# A nanobody against a Burkholderiaceae Fe-S protein

The target was an Fe-S protein from Burkholderiaceae: MTTTQDLQQDKETPLDLAFTIERAKTQEPIGSPCTNVCKLDPDSGLCRGCYRSREEIKTFRSLDDAAKRALFDELLARRAANAASAKPRL

The starting nanobody, numbered sequentially along its chain, was: QVQLVESGGGLVQAGGSLRLSCAASGISLDDAMSAWYRQDPGKQRALVARIHFDDGIVYDDSVKGRFTISRDNAKNTVHLQMNSLKPEDTAVYYCNADSFTLSPDYWGQGTQVTVSS

This is the structural model for those sequences.
Amino acid sequence: MTTTQDLQQDKETPLDLAFTIERAKTQEPIGSPCTNVCKLDPDSGLCRGCYRSREEIKTFRSLDDAAKRALFDELLARRAANAASAKPRL
Amino acid sequence: QVQLVESGGGLVQAGGSLRLSCAASGISLDDAMSAWYRQDPGKQRALVARIHFDDGIVYDDSVKGRFTISRDNAKNTVHLQMNSLKPEDTAVYYCNADSFTLSPDYWGQGTQVTVSS
């Protein structure tokens, strides 16, 4: 049985990780790379949108800027590695 | 069974303040992205404020500097402090929680905010 909530929900469109990372770098302190898709993949334990683990999400605010920037590079690498297991796109 | 219950809405004069509260049961807000949305008649729900898992906060441009979202993990509540209210802030406000799981997100029943001039 569907509730009225389920029938009328509108959700924000997921954001691209490269965009959220670049936006985060313009903030002081450095902001979140969250893509509005905060669901963990049960096989990898990583968020399907930002590729952070639960631990990385919970500890993000305690990182200094250098550690945040290093994490961003790692997140993009994880996304690239995940894409390499599927057909390439332009 | 997950339940979100909003409170704190009502009628207020322009320039006034309201504090919306959302009490959660059956879900831990420490493991959820929490948000407040508003809905105008005949329109889709629009994001007002969101607090992310990593405590990052996003506001709609129209409410920046006037509204503050916060989460109290000990009480399992999320709040929206609404200051300097304007008639255009009149809407039904909904609490939303979106957990780490793949299950659908959850919504409250809504609370009416009415700002008179």
């Amino acid at each position: 049985m569907t509730t009225t909530q389920d029938l009328q929900q509108d959700k924000e469109t997921p954001l691209d990780l490269a965009f959220t990372i670049e936006r985060a770098k313009t903030q002081e302190p450095i902001g979140s790379p969250c893509t509005n898709v905060c669901k963990l993949d049960p096989d990898s334990g990583l968020c399907r949108g930002c590729y952070r683990s639960r631990e990385e999400i919970k500890t993000f605010r305690s990182l200094d800027d250098a550690a945040k920037r290093a994490l961003f590079d790692e997140l993009l690498a994880r996304r690239a590695a995940n894409a390499a297991s599927a057909k390439p796109r332009l | 069974q997950v339940q979100l219950v909003e409170s704190g809405g009502g009628l207020v004069q322009a320039g006034g303040s309201l504090r919306l509260s959302c009490a959660a049961s059956g879900i831990s807000l420490d493991d959820a992205m929490s948000a407040w949305y508003r809905q105008d008649p005949g329109k889709q729900r629009a994001l007002v404020a969101r607090i992310h898992f990593d405590d990052g906060i996003v506001y709609d441009d129209s409410v920046k500097g006037r509204f503050t979202i916060s989460r109290d993990n000990a009480k399992n509540t999320v709040h929206l402090q609404m200051n300097s209210l304007k008639p255009e802030d009149t809407a039904v406000y909904y609490c939303n929680a979106d957990s780490f799981t793949l299950s659908p997100d959850y919504w409250g029943q809504g609370t009416q905010v009415t700002v008179s001039s």

All structures and binding outcomes here were computed, not measured.

## CDR contacts with the target's charged residues

The first variant changed the binder's methionine 33 to isoleucine, arginine 50 to histidine and glycine 56 to glutamate, and was predicted to bind worse. It could not be docked reliably. In the template, meaning the best design so far, Met33 lay against target Cys38, Arg50 formed a salt bridge with target Glu12, and Gly56 grazed target Arg61. Histidine, shorter and mostly neutral, may have failed to keep that bridge.

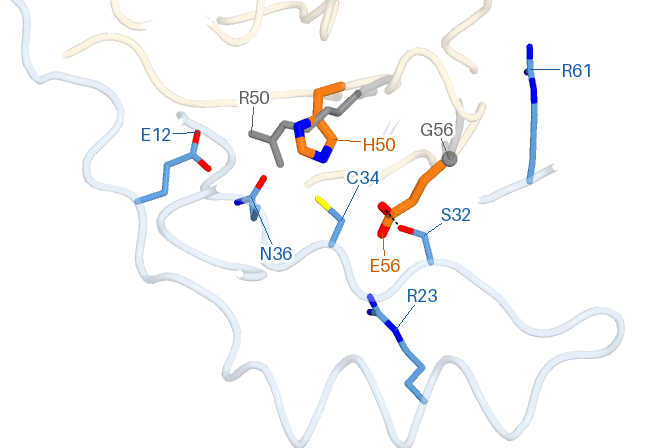
Arginine 50 to histidine and glycine 56 to glutamate, with old side chains gray, new ones orange, and target residues, including Glu12 and Arg61, blue. Throughout, dashed lines are the polar contacts of just the one model drawn; some don't hold up in repeat predictions, and the text doesn't count them.

Note on leucine 102 to aspartate and serine 103 to tryptophan: predicted binding went down. Leu102 had rested against target Lys39 and Arg48, while Ser103's backbone hydrogen-bonded to that lysine. No dependable pose emerged, so crowding by the bulky tryptophan was only a guess.

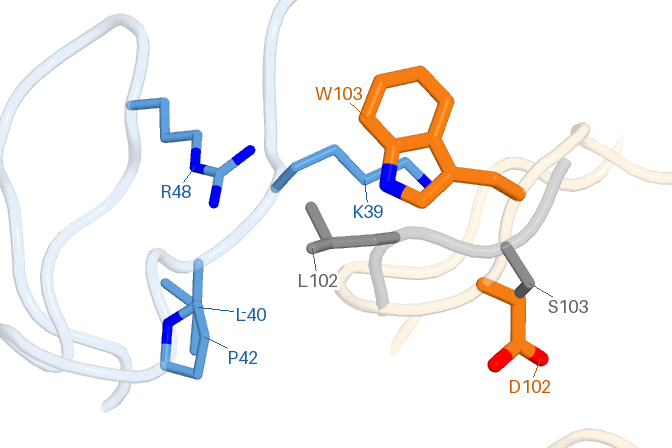
Leucine 102 to aspartate and serine 103 to tryptophan, overlaid on the template's pose near target Lys39 and Arg48.

On the matter of aspartate 55 to tryptophan and phenylalanine 100 to aspartate, modelled binding was essentially unaffected, and the template stood. Trp55 still touched target Arg61, though without the backbone hydrogen bond. Asp100 kept the backbone pairing with target Leu40 and traded packing against target Arg54 and Ile57 for a salt bridge to that arginine. Charge attraction may have offset the missing ring.

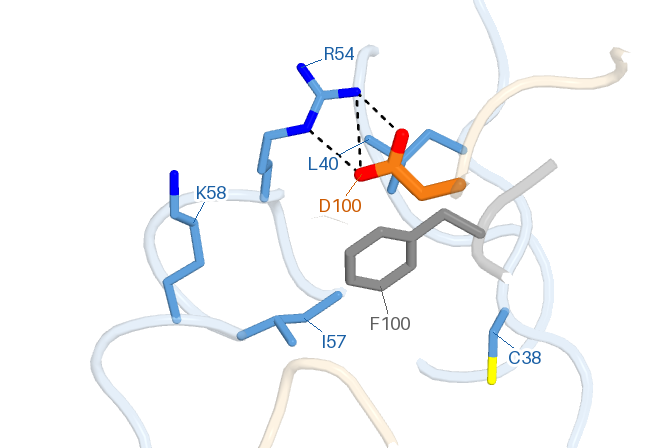
Phenylalanine 100 to aspartate beside target Leu40, Arg54 and Ile57.

Changing aspartate 54 to histidine, aspartate 98 to methionine and leucine 102 to methionine gave a worse predicted binder, with no trustworthy placement. Asp54 had formed a salt bridge with target Arg52 and a hydrogen bond with target Ser32. Asp98 had paired with target Lys39, which Leu102 also touched. Removing two acids from basic partners was a plausible cause.

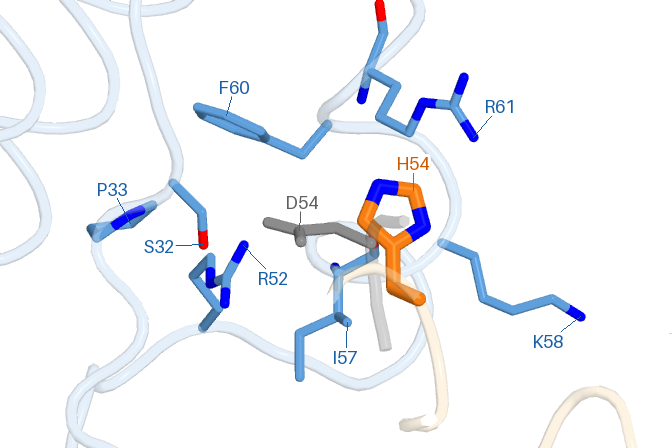
Aspartate 54 to histidine near target Ser32 and Arg52.

Note on methionine 33 to lysine and phenylalanine 53 to valine: predicted binding went up, making this the template. Lys33 preserved the packing against target Cys38 and added a hydrogen bond to target Asn36, suggesting that a long chain with a polar tip suited the site. The smaller Val53 let go of target Cys38 but retained target Ile57. The pose shifted, with binder Asp31 gaining a salt bridge to target Lys58 and binder Asp105 losing one to target Lys11. Neither change could be credited alone.

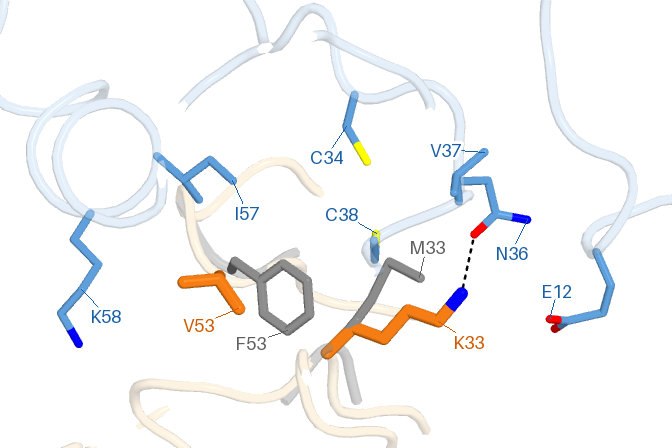
Methionine 33 to lysine and phenylalanine 53 to valine, with target Asn36, Cys38 and Ile57.

With aspartate 54 to tyrosine and aspartate 98 to glutamate, computed binding suffered badly, and the arrangement of the complex became uncertain. Tyrosine could not reproduce Asp54's salt bridge to target Arg52, a shortcoming it probably shared with histidine. Glutamate kept the charge that had paired with target Lys39, though its extra length may have mattered.

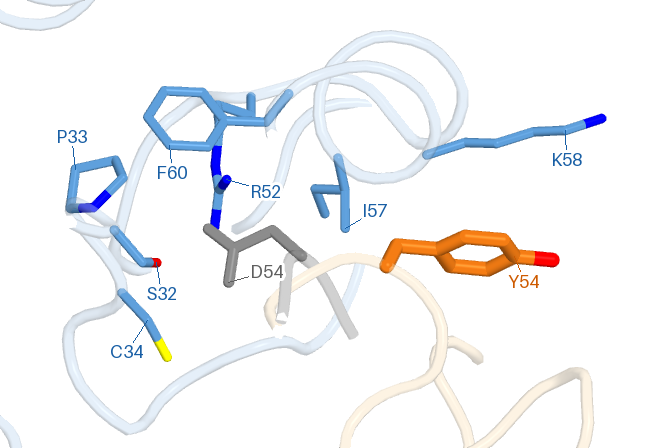
Aspartate 54 to tyrosine among target Ser32, Arg52, Ile57 and Phe60.

## Around target Leu40, Arg54 and Lys11

Arginine 50 to glutamate with phenylalanine 100 to valine was expected to make a worse binder. Arg50 had engaged target Glu12, Asn36 and the backbone of Lys11. In the shifted pose, Glu50 had no lasting partner, perhaps because that target glutamate repelled it. Val100 held on to target Leu40 but no longer reached target Arg54 or Ile57.

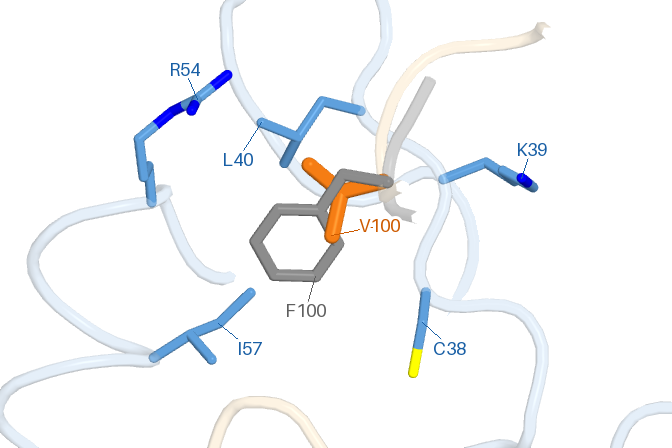
Phenylalanine 100 to valine near target Leu40, Arg54 and Ile57.

Note on tyrosine 59 to phenylalanine and aspartate 105 to glutamate: predicted binding stayed roughly put, and neither was kept. Position 59 lost a glancing contact with target Lys11, while the longer Glu105 reached that lysine and binder Leu47 met target Glu12. These exchanges seemed to count for little overall.

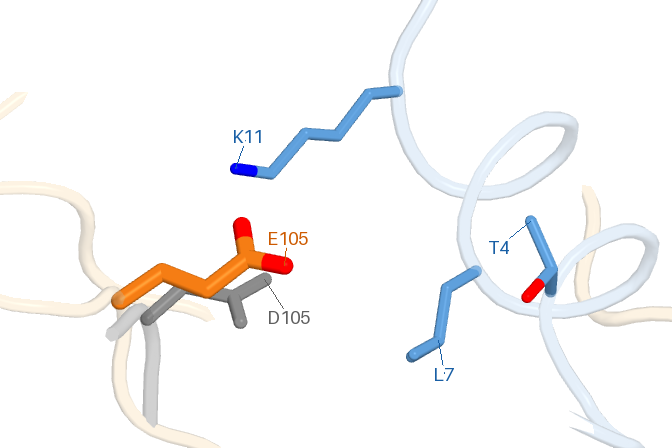
Aspartate 105 to glutamate beside target Thr4, Leu7 and Lys11.

On the matter of aspartate 31 to proline and phenylalanine 100 to lysine, modelled binding suffered greatly, leaving no credible pose. Asp31 had formed salt bridges with target Arg54 and Lys58, and Phe100 had nestled against target Leu40, Arg54 and Ile57. Removing an acid and adding a base beside this positive helix probably spoiled the charge match.

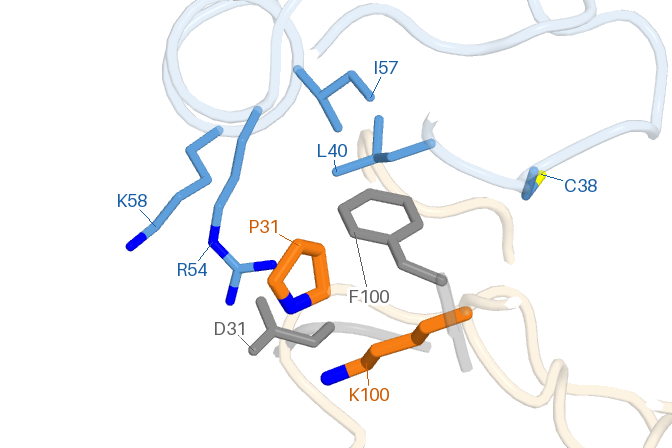
Aspartate 31 to proline and phenylalanine 100 to lysine, with target Leu40, Arg54 and Lys58.

Aspartate 31 to glutamine with phenylalanine 100 to tyrosine yielded a far worse predicted binder, whose placement was also unresolved. Neutral glutamine could not replace the salt bridges to target Arg54 and Lys58. Tyrosine preserved the ring, which cast suspicion on the lost acid, although its hydroxyl might also have fitted poorly near target Leu40 and Ile57.

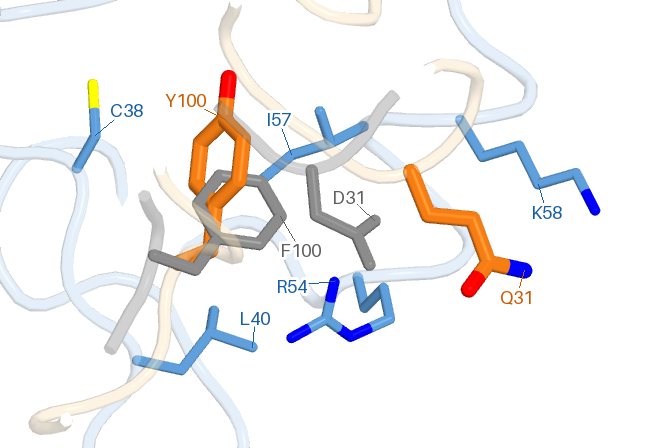
Aspartate 31 to glutamine and phenylalanine 100 to tyrosine, with target Arg54, Ile57 and Lys58.

Note on valine 53 to leucine, glycine 56 to aspartate and phenylalanine 100 to tryptophan: predicted binding went up sharply, and all three entered the template. Trp100 kept phenylalanine's contacts and extended to target Lys39 and Cys47, suggesting that the larger ring filled the site more fully. Leu53 exchanged contact with target Ile57 for a backbone hydrogen bond to target Lys58, and Asp56 settled against target Ser32, which glycine had only brushed. Nearby, binder Asp30 gained a salt bridge to target Arg54 as binder Asp31 lost its bridge to target Lys58. Each change's share of the gain remained unknown.

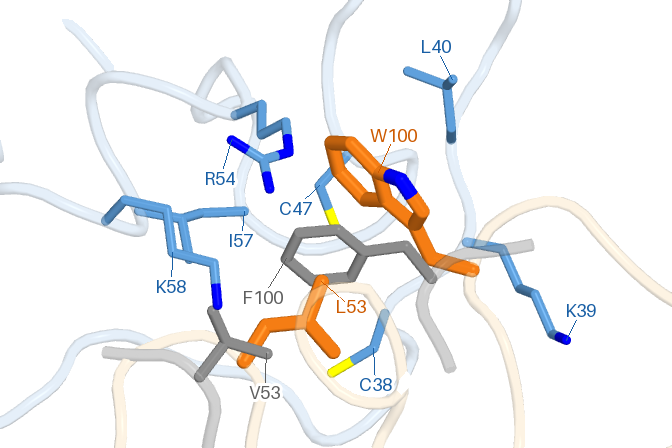
Phenylalanine 100 to tryptophan and valine 53 to leucine amid target Lys39, Leu40, Cys47 and Lys58.

## The target's Ser32 to Leu40 loop and neighbouring helix

As for aspartate 55 to arginine and aspartate 98 to valine, computed binding suffered heavily. Val98 only skimmed target Lys39, where aspartate had made a salt bridge. Arg55 still lay against target Arg61, but now brought like charges together, and binder Leu53 lost its hydrogen bond to target Lys58. Poorer electrostatics at either changed site could have explained the drop.

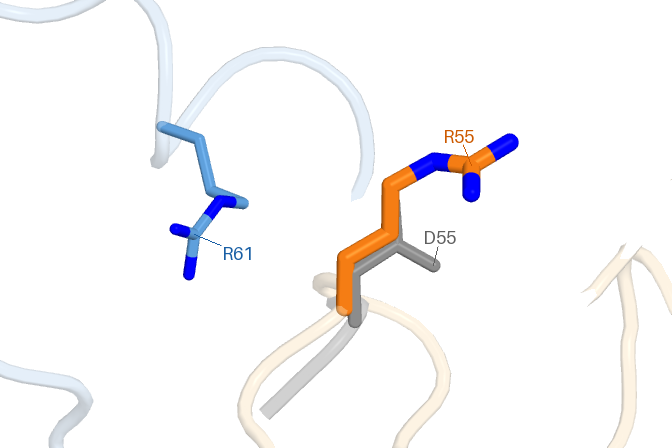
Aspartate 55 to arginine beside target Arg61.

Lysine 33 to histidine, arginine 50 to lysine and leucine 102 to isoleucine together made a far worse predicted binder, without a convincing docked structure. Lys33 and Arg50 had both hydrogen-bonded to target Asn36, and Leu102's backbone to target Lys39. Histidine lacks lysine's reach, and lysine lacks arginine's broad hydrogen-bonding head, so even these mild-looking swaps may have broken the polar network.

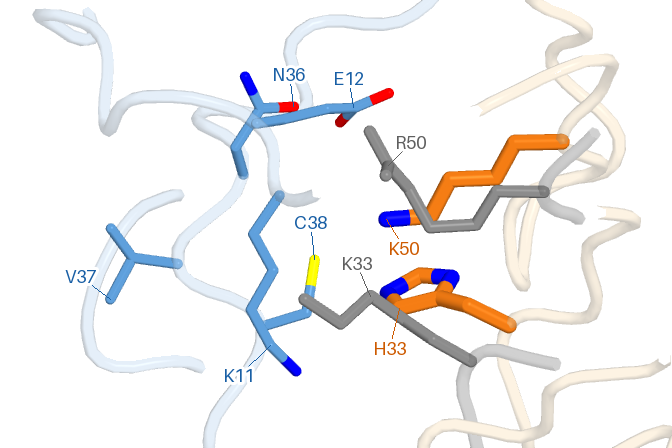
Arginine 50 to lysine and lysine 33 to histidine near target Lys11, Glu12 and Asn36.

Note on aspartate 31 to glutamine, aspartate 56 to tyrosine and leucine 102 to tyrosine: modelled binding fell steeply. The tyrosines preserved the existing contacts with target Ser32 and Lys39. Gln31, however, merely leaned on target Arg54, and neighbouring binder Asp30 lost its bonds to target Arg54 and Lys58. The loss of charge pairing along the helix looked the likeliest cause.

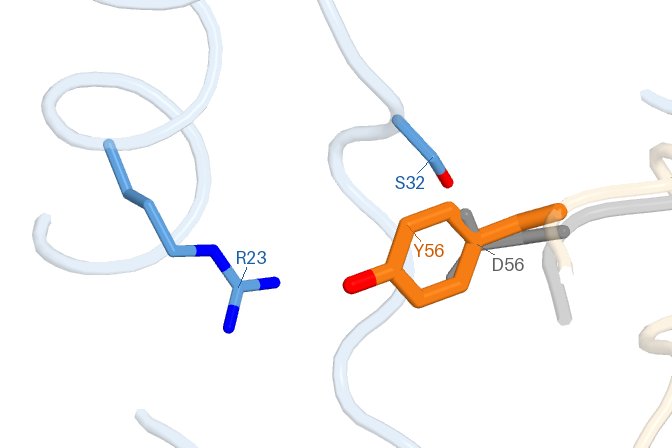
Aspartate 56 to tyrosine with target Arg23 and Ser32.

On the matter of leucine 102 to glutamate and proline 104 to arginine, predicted binding improved, and both were carried forward. Glu102 made the same backbone hydrogen bond to target Lys39, position 104 had no persistent partner before or after, and binder Thr101 eased away from target Leu40. The contacts did not explain the gain.

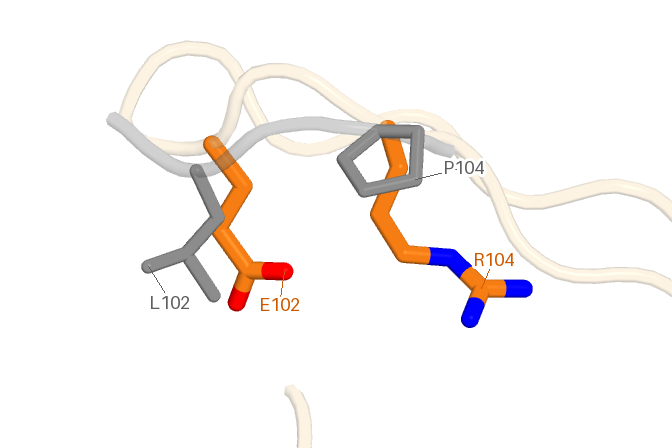
Leucine 102 to glutamate and proline 104 to arginine, with no target residue near enough to draw.

Isoleucine 57 to threonine with threonine 101 to tyrosine was predicted to be about neutral, so the template remained. Binder position 57 made no stable contact either way. Tyr101 rested against target Leu40, which threonine had only grazed, but the added packing brought no evident net benefit.

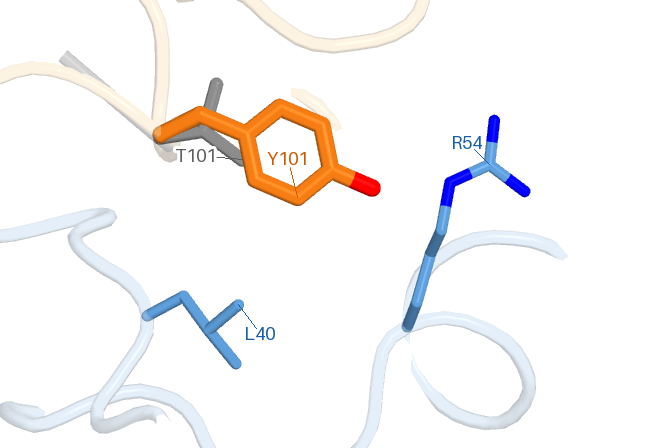
Threonine 101 to tyrosine near target Leu40 and Arg54.

## The whole interface

The best design carried Lys33, Leu53, Asp56, Trp100, Glu102 and Arg104. Its interface was confidently modelled, and it was predicted to bind far better than the starting nanobody.

Its sequence was: QVQLVESGGGLVQAGGSLRLSCAASGISLDDAKSAWYRQDPGKQRALVARIHLDDDIVYDDSVKGRFTISRDNAKNTVHLQMNSLKPEDTAVYYCNADSWTESRDYWGQGTQVTVSS

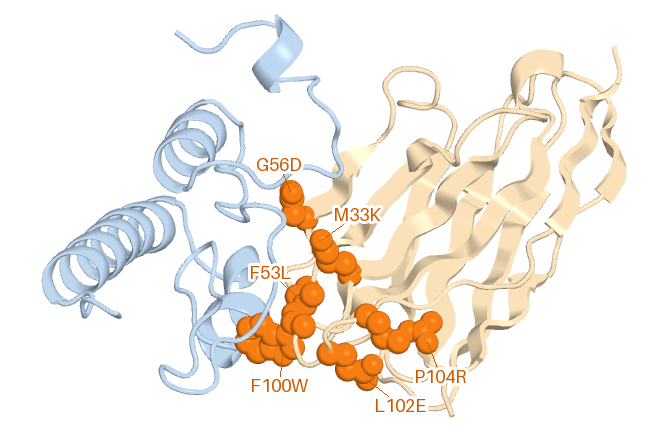
The final complex, with the target pale blue, the binder pale orange and side chains that differ from the start as orange spheres.

The predictions favored acids facing the target's basic residues: binder Asp30 and Asp31 at the helix bearing target Arg54 and Lys58, binder Asp54 at target Arg52, and binder Asp98 at target Lys39. They also favored long hydrogen-bond donors, binder Lys33 and Arg50, around target Asn36 and Glu12. Binder position 100 paired with the backbone of target Leu40 and fared best as a broad tryptophan, introduced alongside Leu53 and Asp56, although aspartate was tolerated in one combination. Binder Glu102 and Arg104 were favored together, for unclear reasons.

Because changes always came in groups, these preferences were inferences. On balance, the predictions argued against neutralizing binder Asp31, Asp54 or Asp98, shortening its side chains at 33 and 50, or placing positive charge against target Arg54 or Arg61.